Interviewer: The target is 4-hydroxy-tetrahydrodipicolinate synthase from Staphylococcus aureus: MTHLFEGVGVALTTPFTNNKVNLEALKAHVNFLLENNAQAIIVNGTTAESPTLTTDEKERILKTVIDLVDKRVPVIAGTGTNDTEKSIQASFQAKALGADAIMLITPYYNKTNQRGLVKHFEAITDAVKLPVVLYNVPSRTNMTIEPETVEILSQHPYIVALKDATNDFEYLEEVKKRIDTNSFALYSGNDDNVVEYYQRGGQGLSLLLPMSFLKNFKRYTMLNKVD

The starting design is an 87-residue minibinder: HHDDDDDEEIMEEMEEDMLEEMEKIEKKIKNDKDGKLTPIEVAEQIQGAKKKIKKKYGPRSPPIQQFFKEFYAFMLFYLLPLYDPNQ

Structure prediction before any mutation:
Amino acid sequence: MTHLFEGVGVALTTPFTNNKVNLEALKAHVNFLLENNAQAIIVNGTTAESPTLTTDEKERILKTVIDLVDKRVPVIAGTGTNDTEKSIQASFQAKALGADAIMLITPYYNKTNQRGLVKHFEAITDAVKLPVVLYNVPSRTNMTIEPETVEILSQHPYIVALKDATNDFEYLEEVKKRIDTNSFALYSGNDDNVVEYYQRGGQGLSLLLPMSFLKNFKRYTMLNKVD
Amino acid sequence: HHDDDDDEEIMEEMEEDMLEEMEKIEKKIKNDKDGKLTPIEVAEQIQGAKKKIKKKYGPRSPPIQQFFKEFYAFMLFYLLPLYDPNQ
């Protein structure tokens, strides 16, 4: 089994013009990412944007990206919420639109134990049957996926990766002991640790790139415009 | 009011330094005819550049910190995939 992707996955942010989603800016951004070797695109993958986007907006963004990418790289749809049934419904929609995988955050606001996490993720995964990236971000959710729980979940044939935003290398080492990194990918969700994450055997990273990076690219090409 | 103008100047200088570091690393990748660089070694070069720039400028205002973080993400985005064309 190969990994969903290796290297640089890019988590998109949503461009707005006059408080409306700017799909033209989004398309230009995605084309730029593809032209510069982005190895995966992650859509609707941040909890910071979720309260500001309607379901219809999320679906339009996802469909626009999926159609534009046209299977050149994996498109991973963030569909997890704190509600298992809503997560199932969002995941079915993402699958119907053609997403290559879903990303499932831990069910924030719920007081659940590790057994409850397994039930939550397996219910969604069993219903949808699309590759799943687990997303562990305790700083935002006040819960974690313990290394032993990652081990259990990694044995599910559709649960293929963990986006690890713990910024905790002891956690990483404990997870690595319990999984086969040839068949289950570990991605960093922390910009500040990504180099060390690679050094310790991670398979890639999920980068958040703001739309302002186009200015940085223009300046770089002006200085380095050769062949 | 003048503090904001100073931030813009610092960010422009920082941008030039970071672009220069990107150019150095990109040249190392392009000059690696034997494929001796690994993704880890490229990542270490990028981290070295980050540390060099962070040391030069020291603690800065939140807008400058955010600018640096975003540019570092851009460096990772642009440089890391260049080394691994066969994946």
């Amino acid at each position: 089994m190969t990994h969903l992707f290796e290297g640089v996955g890019v988590a998109l942010t949503t461009p707005f013009t006059n408080n409306k989603v700017n799909l033209e800016a989004l398309k230009a951004h995605v084309n730029f990412l593809l032209e510069n070797n982005a190895q995966a695109i992650i859509v609707n993958g941040t909890t910071a944007e979720s309260p500001t986007l309607t379901t219809d907006e999320k679906e339009r963004i996802l469909k626009t990206v999926i159609d534009l990418v046209d299977k050149r790289v994996p498109v991973i749809a963030g569909t997890g919420t704190n509600d298992t049934e809503k997560s199932i419904q969002a995941s079915f929609q993402a699958k119907a639109l053609g997403a290559d995988a879903i990303m499932l955050i831990t069910p924030y606001y719920n007081k659940t134990n590790q057994r409850g996490l397994v039930k939550h993720f397996e219910a969604i995964t069993d219903a949808v049957k699309l590759p799943v990236v687990l997303y562990n971000v305790p700083s935002r959710t006040n819960m974690t996926i313990e290394p032993e729980t990652v081990e259990i979940l990694s044995q599910h044939p559709y649960i293929v990766a963990l986006k690890d935003a713990t910024n905790d290398f002891e956690y990483l080492e404990e997870v690595k002991k319990r999984i086969d990194t040839n068949s289950f990918a570990l991605y960093s969700g922390n910009d500040d640790n990504v180099v060390e994450y690679y050094q310790r055997g991670g398979q890639g990273l999920s980068l958040l790139l703001p739309m302002s990076f186009l200015k940085n690219f223009k300046r770089y090409t002006m200085l380095n415009k050769v062949d | 009011h003048h503090d904001d103008d100073d931030d813009e100047e610092i960010m422009e200088e920082m941008e030039e330094d970071m672009l220069e570091e990107m150019e150095k690393i990109e040249k190392k990748i392009k000059n690696d005819k034997d494929g001796k660089l690994t993704p880890i070694e490229v990542a270490e070069q990028i981290q070295g550049a980050k540390k060099k720039i962070k040391k030069k400028y020291g603690p800065r205002s939140p807008p400058i910190q955010q600018f640096f973080k975003e540019f570092y993400a851009f460096m990772l985005f642009y440089l890391l995939p260049l080394y691994d064309p066969n994946q």

What does the site look like?

Designer: It is largely hydrophobic, with polar edges. Binder helix 1 lies against target Y220 and N224, and helix 2 meets target V195, Y198 and Q199. Helix 3 covers a patch that includes target V8, V10, L209, F213 and F217. The structures and the effects of all mutations are inferred from computation, not measured.

Interviewer: Each variant is compared with its parent, the best design so far. How do L19F, E23P, P39V and F71A fare?

Designer: The modelled interface improves, and all four carry forward. Binder F19 reaches target R219 as well as Y220, while P23 shifts from target N224 to Y220. V39 gains a hydrophobic contact with target Y198, and A71 meets target F217 instead of N216. Binder M18 and F67 also reach F217, perhaps because alanine leaves room, but no mutation can be credited alone.

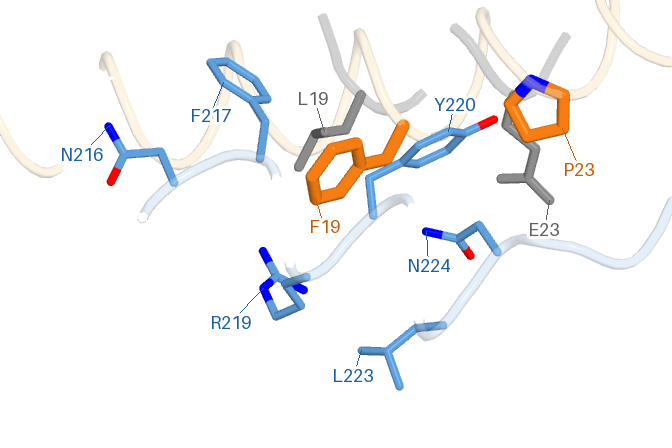
L19F and E23P near target R219, Y220 and N224, with old side chains gray, new ones orange and target residues blue. In every panel, a dashed line is a polar contact in that particular model; only those that persist from model to model count as bonds in the text.

Interviewer: What about F19Y, M22F, E26V and F67I?

Designer: They score far below the parent, with no reliable placement on the target. In the parent, binder F19, M22 and E26 surround target Y220, and binder F67 touches target F217. Valine cannot keep E26's hydrogen bond to Y220, and bulkier neighbors may crowd that ring.

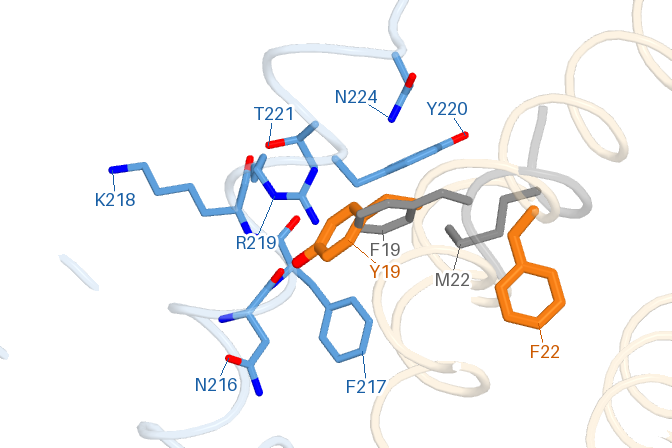
F19Y and M22F overlaid on the parent's pose, near target R219 and Y220.

Interviewer: And E44I, F67L and E70M?

Designer: These are predicted to be strongly deleterious, and the binder's position becomes uncertain. Isoleucine cannot form E44's hydrogen bond to target Q199. The other mutations alter side chains that rested on target F217 and F213, so the cause could lie in several places.

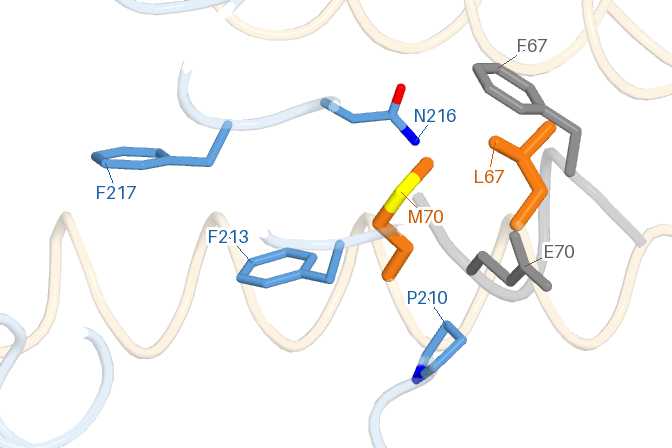
E70M and F67L beside target P210, F213 and F217.

Interviewer: What happens with K50V, K69I, F77E and Y78A?

Designer: The modelled interface deteriorates sharply, leaving no trustworthy arrangement. Binder F77 sat among target V10, F32, L33 and L209, where burying a charge is probably costly. The variant also removes K50's salt bridge to target D192 and the Y78 ring that lay against target Y220 and T221.

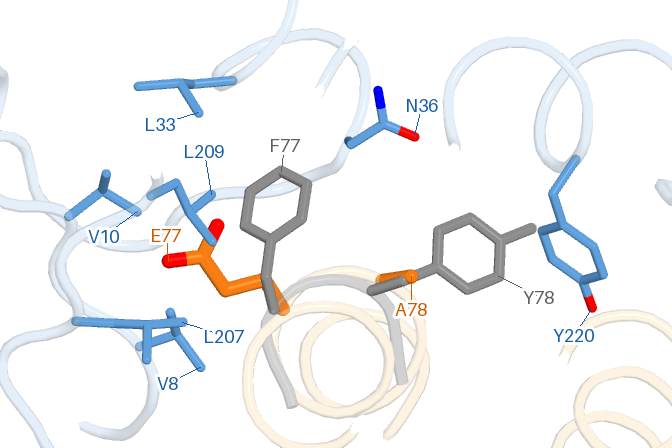
F77E and Y78A overlaid on the parent's pose, near target V10, L33, L209 and Y220.

Interviewer: How about E15R, M18L, E26I and K69R?

Designer: The set is computed to be highly unfavorable, and its contacts cannot be read reliably. Binder E15 paired with target R219, which arginine might repel. Isoleucine forfeits E26's hydrogen bond to target Y220, and M18L reshapes a side chain that met target F217. Binder K69 had no consistent partner.

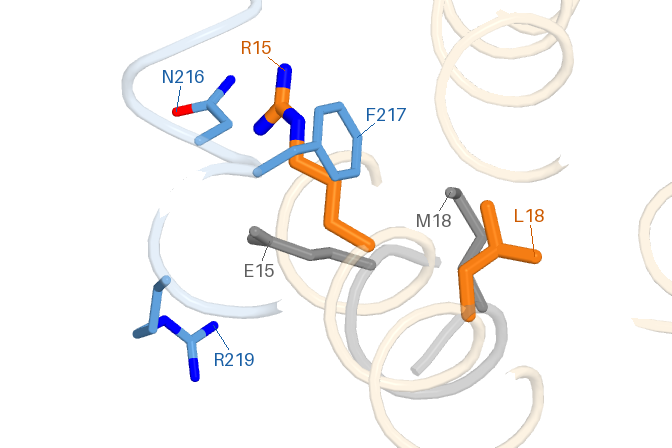
E15R and M18L overlaid on the parent's pose, near target N216, F217 and R219.

Interviewer: What do M18Y, A43I, F77W and Y78E do?

Designer: They are predicted to destabilize the complex greatly, and no clear pose emerges. The first three enlarge side chains facing target F217, V195 and the pocket around L33, so crowding is plausible. Y78E also puts a charge where a ring touched target Y220.

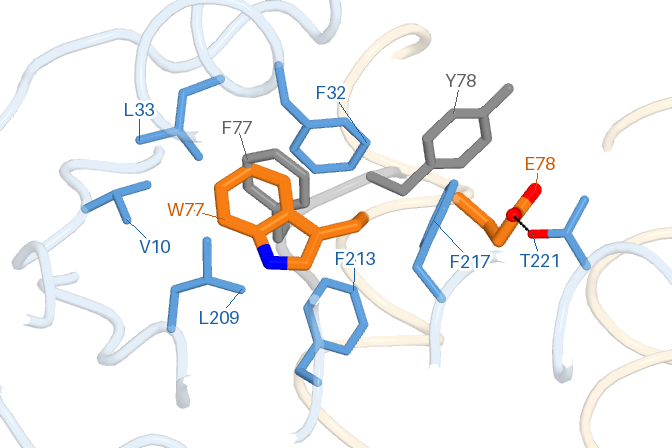
F77W and Y78E with target V10, F32, L33, L209 and T221.

Interviewer: And K30L, Q47Y and F77Q?

Designer: That variant scores far below the parent and has no dependable placement. Polar glutamine probably replaces F77 poorly among target V10, L33 and L209. However, tyrosine might also fit badly where binder Q47 met target V195. Binder K30 made no regular contact.

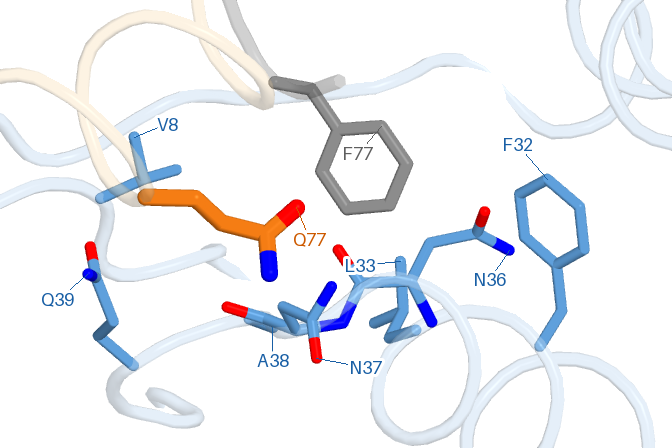
F77Q overlaid on the parent's pose, near target F32, L33 and N36.

Interviewer: What comes of F19M, F74Y and Y78M?

Designer: They are predicted to be strongly deleterious. Binder M19 keeps target Y220 but trades R219 for L223. Y74 holds target F213 and F217 and adds L214, while M78 moves to target N36. Both positions lose target Y220 and T221, and binder F67 leaves target F217, suggesting that the aromatic packing is disrupted.

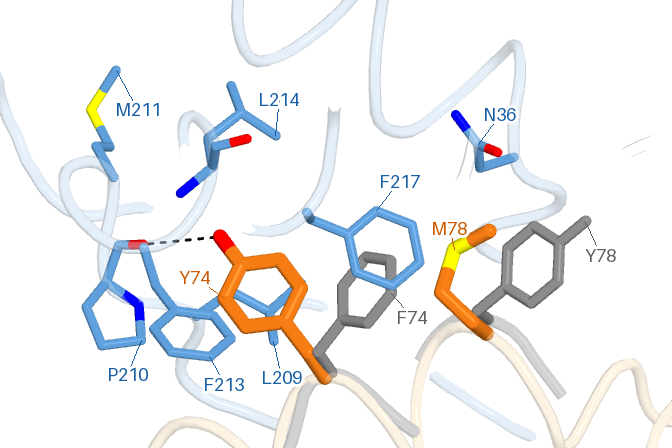
F74Y and Y78M with target N36, F213, L214 and F217.

Interviewer: How do E15L, I40V and R60Q compare?

Designer: They are predicted to be beneficial, making this the new parent. L15 gives up the salt bridge to target R219 and settles against target F213 and N216, while binder E12 takes over the pairing. The binder may thus gain hydrophobic packing without sacrificing a charge interaction. V40 still touches target Y198 and Q199, and binder loop position 60 stays off the interface.

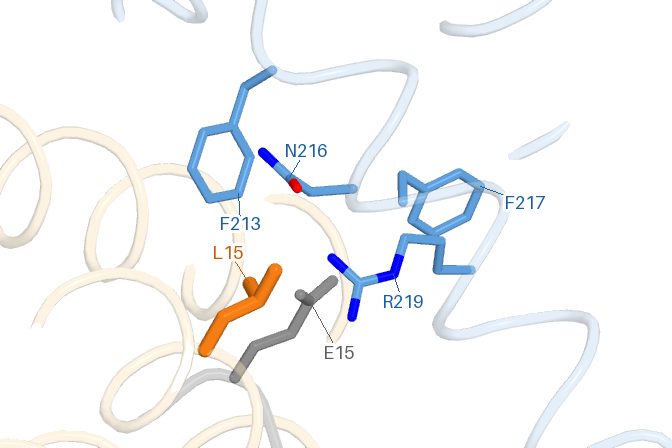
E15L beside target F213, N216 and R219.

Interviewer: What about E12L, E44D, F74W and F77E?

Designer: The modelled interface deteriorates greatly. L12 swaps the salt bridge to target R219 for contact with Y220. The shorter D44 touches target V195 instead of hydrogen bonding to Q199. W74 gains a hydrogen bond to target N36, but E77 places a charge against target V8, V10 and L33, a likely penalty.

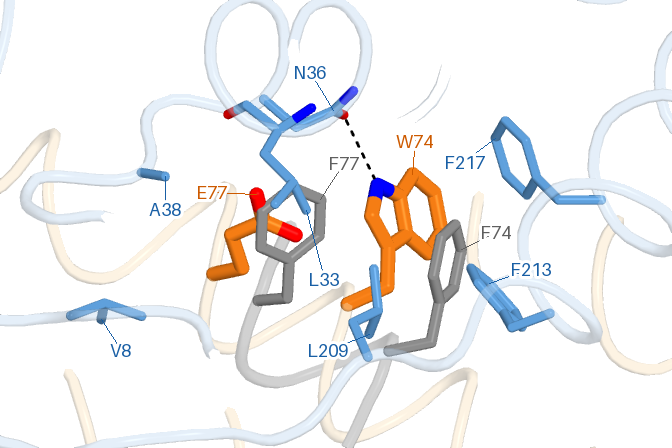
F77E and F74W among target V8, L33, N36 and F213.

Interviewer: And E44K, K50R, F67H and E70D?

Designer: Together they are predicted to be neutral, so the parent stays. R50 preserves the salt bridge to target D192, and D70 still meets target P210 and F213. K44 touches target V195 in place of the Q199 hydrogen bond, and H67 only grazes target F213 and N216. That hydrogen bond appears dispensable here.

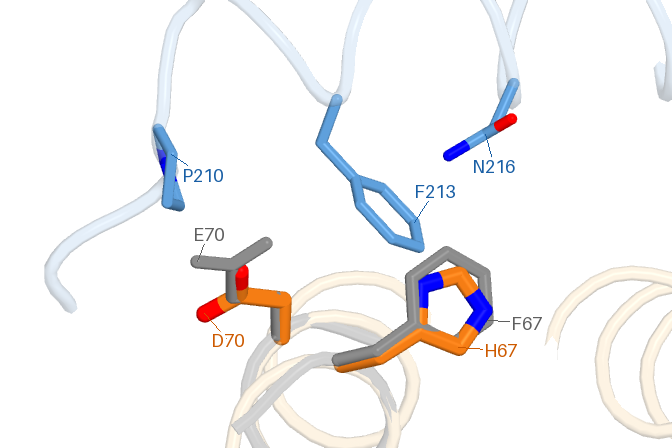
E70D and F67H beside target P210, F213 and N216.

Interviewer: What follows from F19L, E26Q, Y72D and L80I?

Designer: They are computed to be very unfavorable, with the pose left unresolved. Leucine offers less surface than F19, which spanned target N216, R219, Y220 and L223. Y72D may bring a repelling charge near target D191 and D192. The other mutations alter the hydrogen bond partner of target Y220 and the leucine against target V8 and Y198.

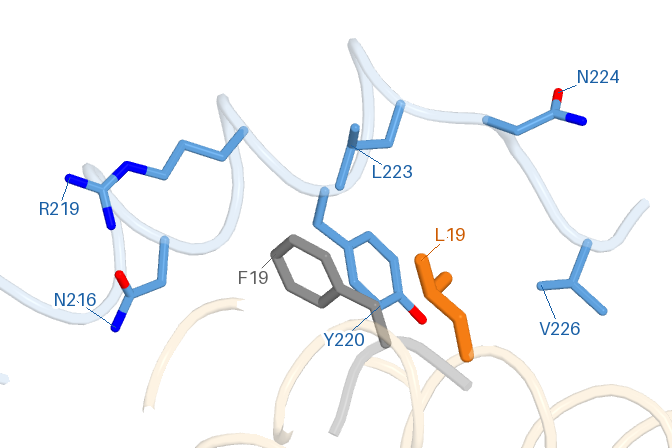
F19L with target N216, R219, Y220 and L223.

Interviewer: How do V39I and F77L fare?

Designer: This pair is predicted to stabilize the complex, and both carry forward. I39 stays on target Y198. L77 keeps target N36 and A38 and gains V8, giving up V10, F32, L33 and L209. On helix 1, E12 leaves target R219 and joins binder L15 and E16 against target Y220. A smaller hydrophobic residue may let the whole binder seat differently.

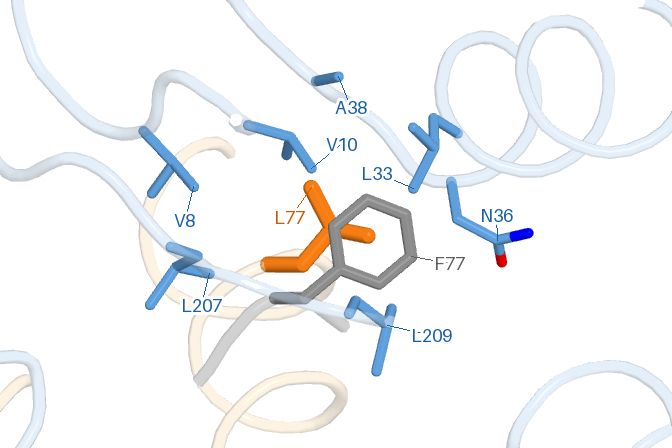
F77L among target V8, V10, N36 and A38.

Interviewer: What about E16D, A73L, L77D and Y78W?

Designer: They score far below the parent, and no convincing complex is modelled. Aspartate adds charge where L77 met target V8 and A38. Leucine may not fit where A73 skimmed target L207 to L209. The other mutations change side chains that touched target Y220 and N36.

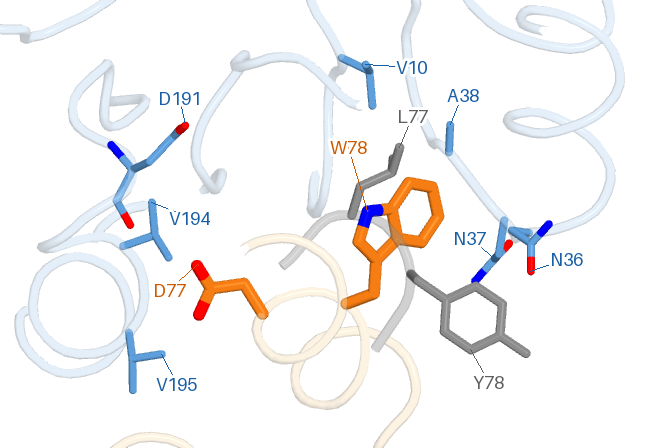
Y78W and L77D near target N36, N37 and A38.

Interviewer: And I39V, E44K and E70D?

Designer: The variant scores about level with the parent, which is retained. V39 still meets target Y198, K44 target V195, and D70 target P210 and F213. Even charge reversal at binder position 44 seems tolerated, perhaps because the contact uses the side chain's hydrocarbon portion.

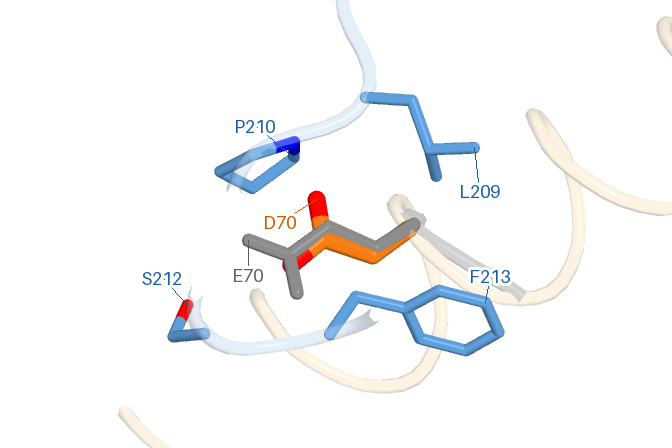
E70D beside target P210 and F213.

Interviewer: What happens with I39V and L77Y?

Designer: The pair is predicted to be strongly deleterious. V39 keeps target Y198. Y77 reaches target V10, F32, L33 and L209, hydrogen bonding to the backbone of F32 and L33, while binder E12, L15 and E16 lose target Y220. Since the previous variant tolerates I39V, tyrosine is the likelier cause. Phenylalanine is accommodated in this pocket, so burying the extra hydroxyl may cost more than its bonds return.

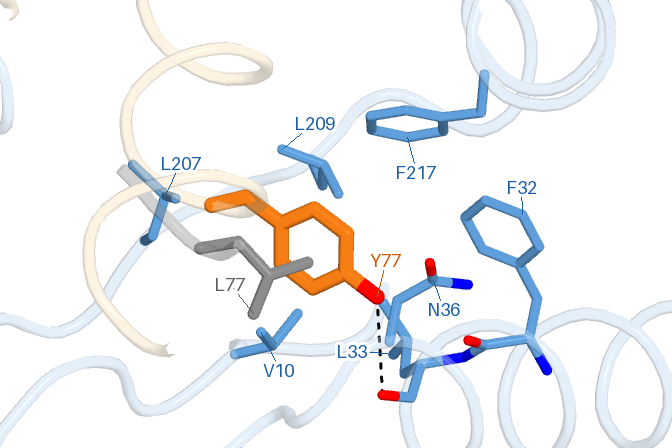
L77Y among target V10, F32, L33 and L209.

Interviewer: How about I39V, K50R and K51N?

Designer: The computed effect is neutral, and the parent stands. V39 remains on target Y198, while binder positions 50 and 51 have no steady partner before or after. Binder E12 returns from target Y220 to its salt bridge with R219, without evident benefit.

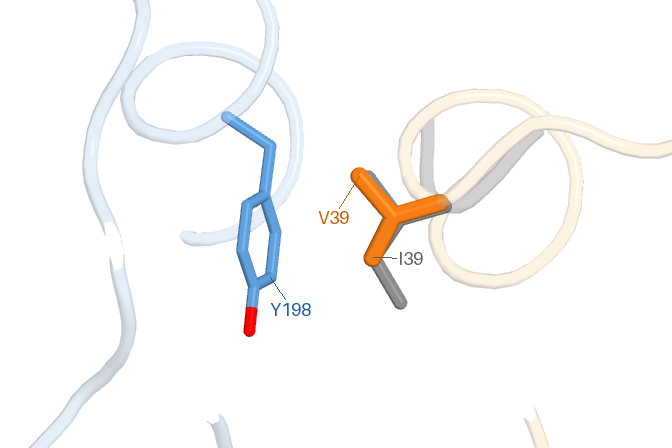
I39V beside target Y198.

Interviewer: And E12F, E16W, M18W and E70L?

Designer: They are computed to be highly unfavorable. F12 adds target L223, W16 moves from target Y220 to N224 and K225, and L70 adds target L209. Binder W18 finds no lasting contact. Meanwhile binder L15, F19 and Y78 lose target F213, Y220 and N36, respectively, so the large rings may displace existing packing.

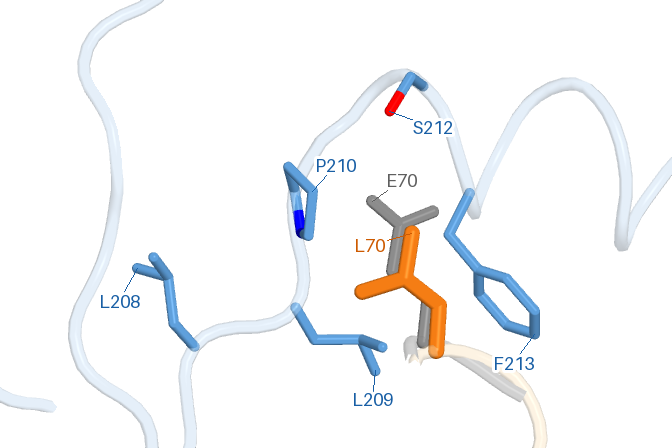
E70L near target L209, P210 and F213.

Interviewer: Which design is best overall?

Designer: It carries E15L, L19F, E23P, P39I, I40V, R60Q, F71A and F77L, and scores far above the start: HHDDDDDEEIMEEMLEDMFEEMPKIEKKIKNDKDGKLTIVEVAEQIQGAKKKIKKKYGPQSPPIQQFFKEAYAFMLLYLLPLYDPNQ

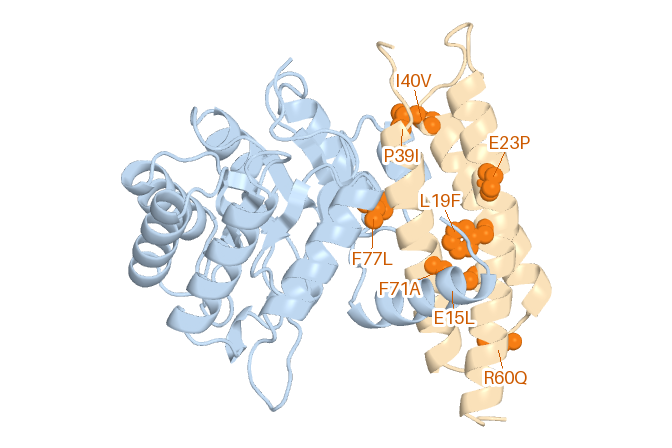
The final complex, with the target pale blue, the binder pale orange and side chains that differ from the start as orange spheres.

Interviewer: What does this target want from a binder?

Designer: The predictions favor a hydrophobic face on helix 3, with F74 against target L209, F213 and F217, L76 against target V194 and L207, and Y78 beside target N36. Binder L77, L80 and P81 gather around target V8. Leucine appears best among the residues tried at 77, with phenylalanine workable.

On helix 1, they favor nonpolar L15 and aromatic F19 around target Y220. On helix 2, valine or isoleucine at 39 and 40 suits target Y198, while binder positions 44, 50 and 70 accept some exchanges between charged residues.

They argue against charged or polar residues at binder position 77, and against adding several bulky rings to helix 1. Every variant replacing binder E26, F74 or Y78 also scores far lower, although accompanying mutations leave their individual roles uncertain.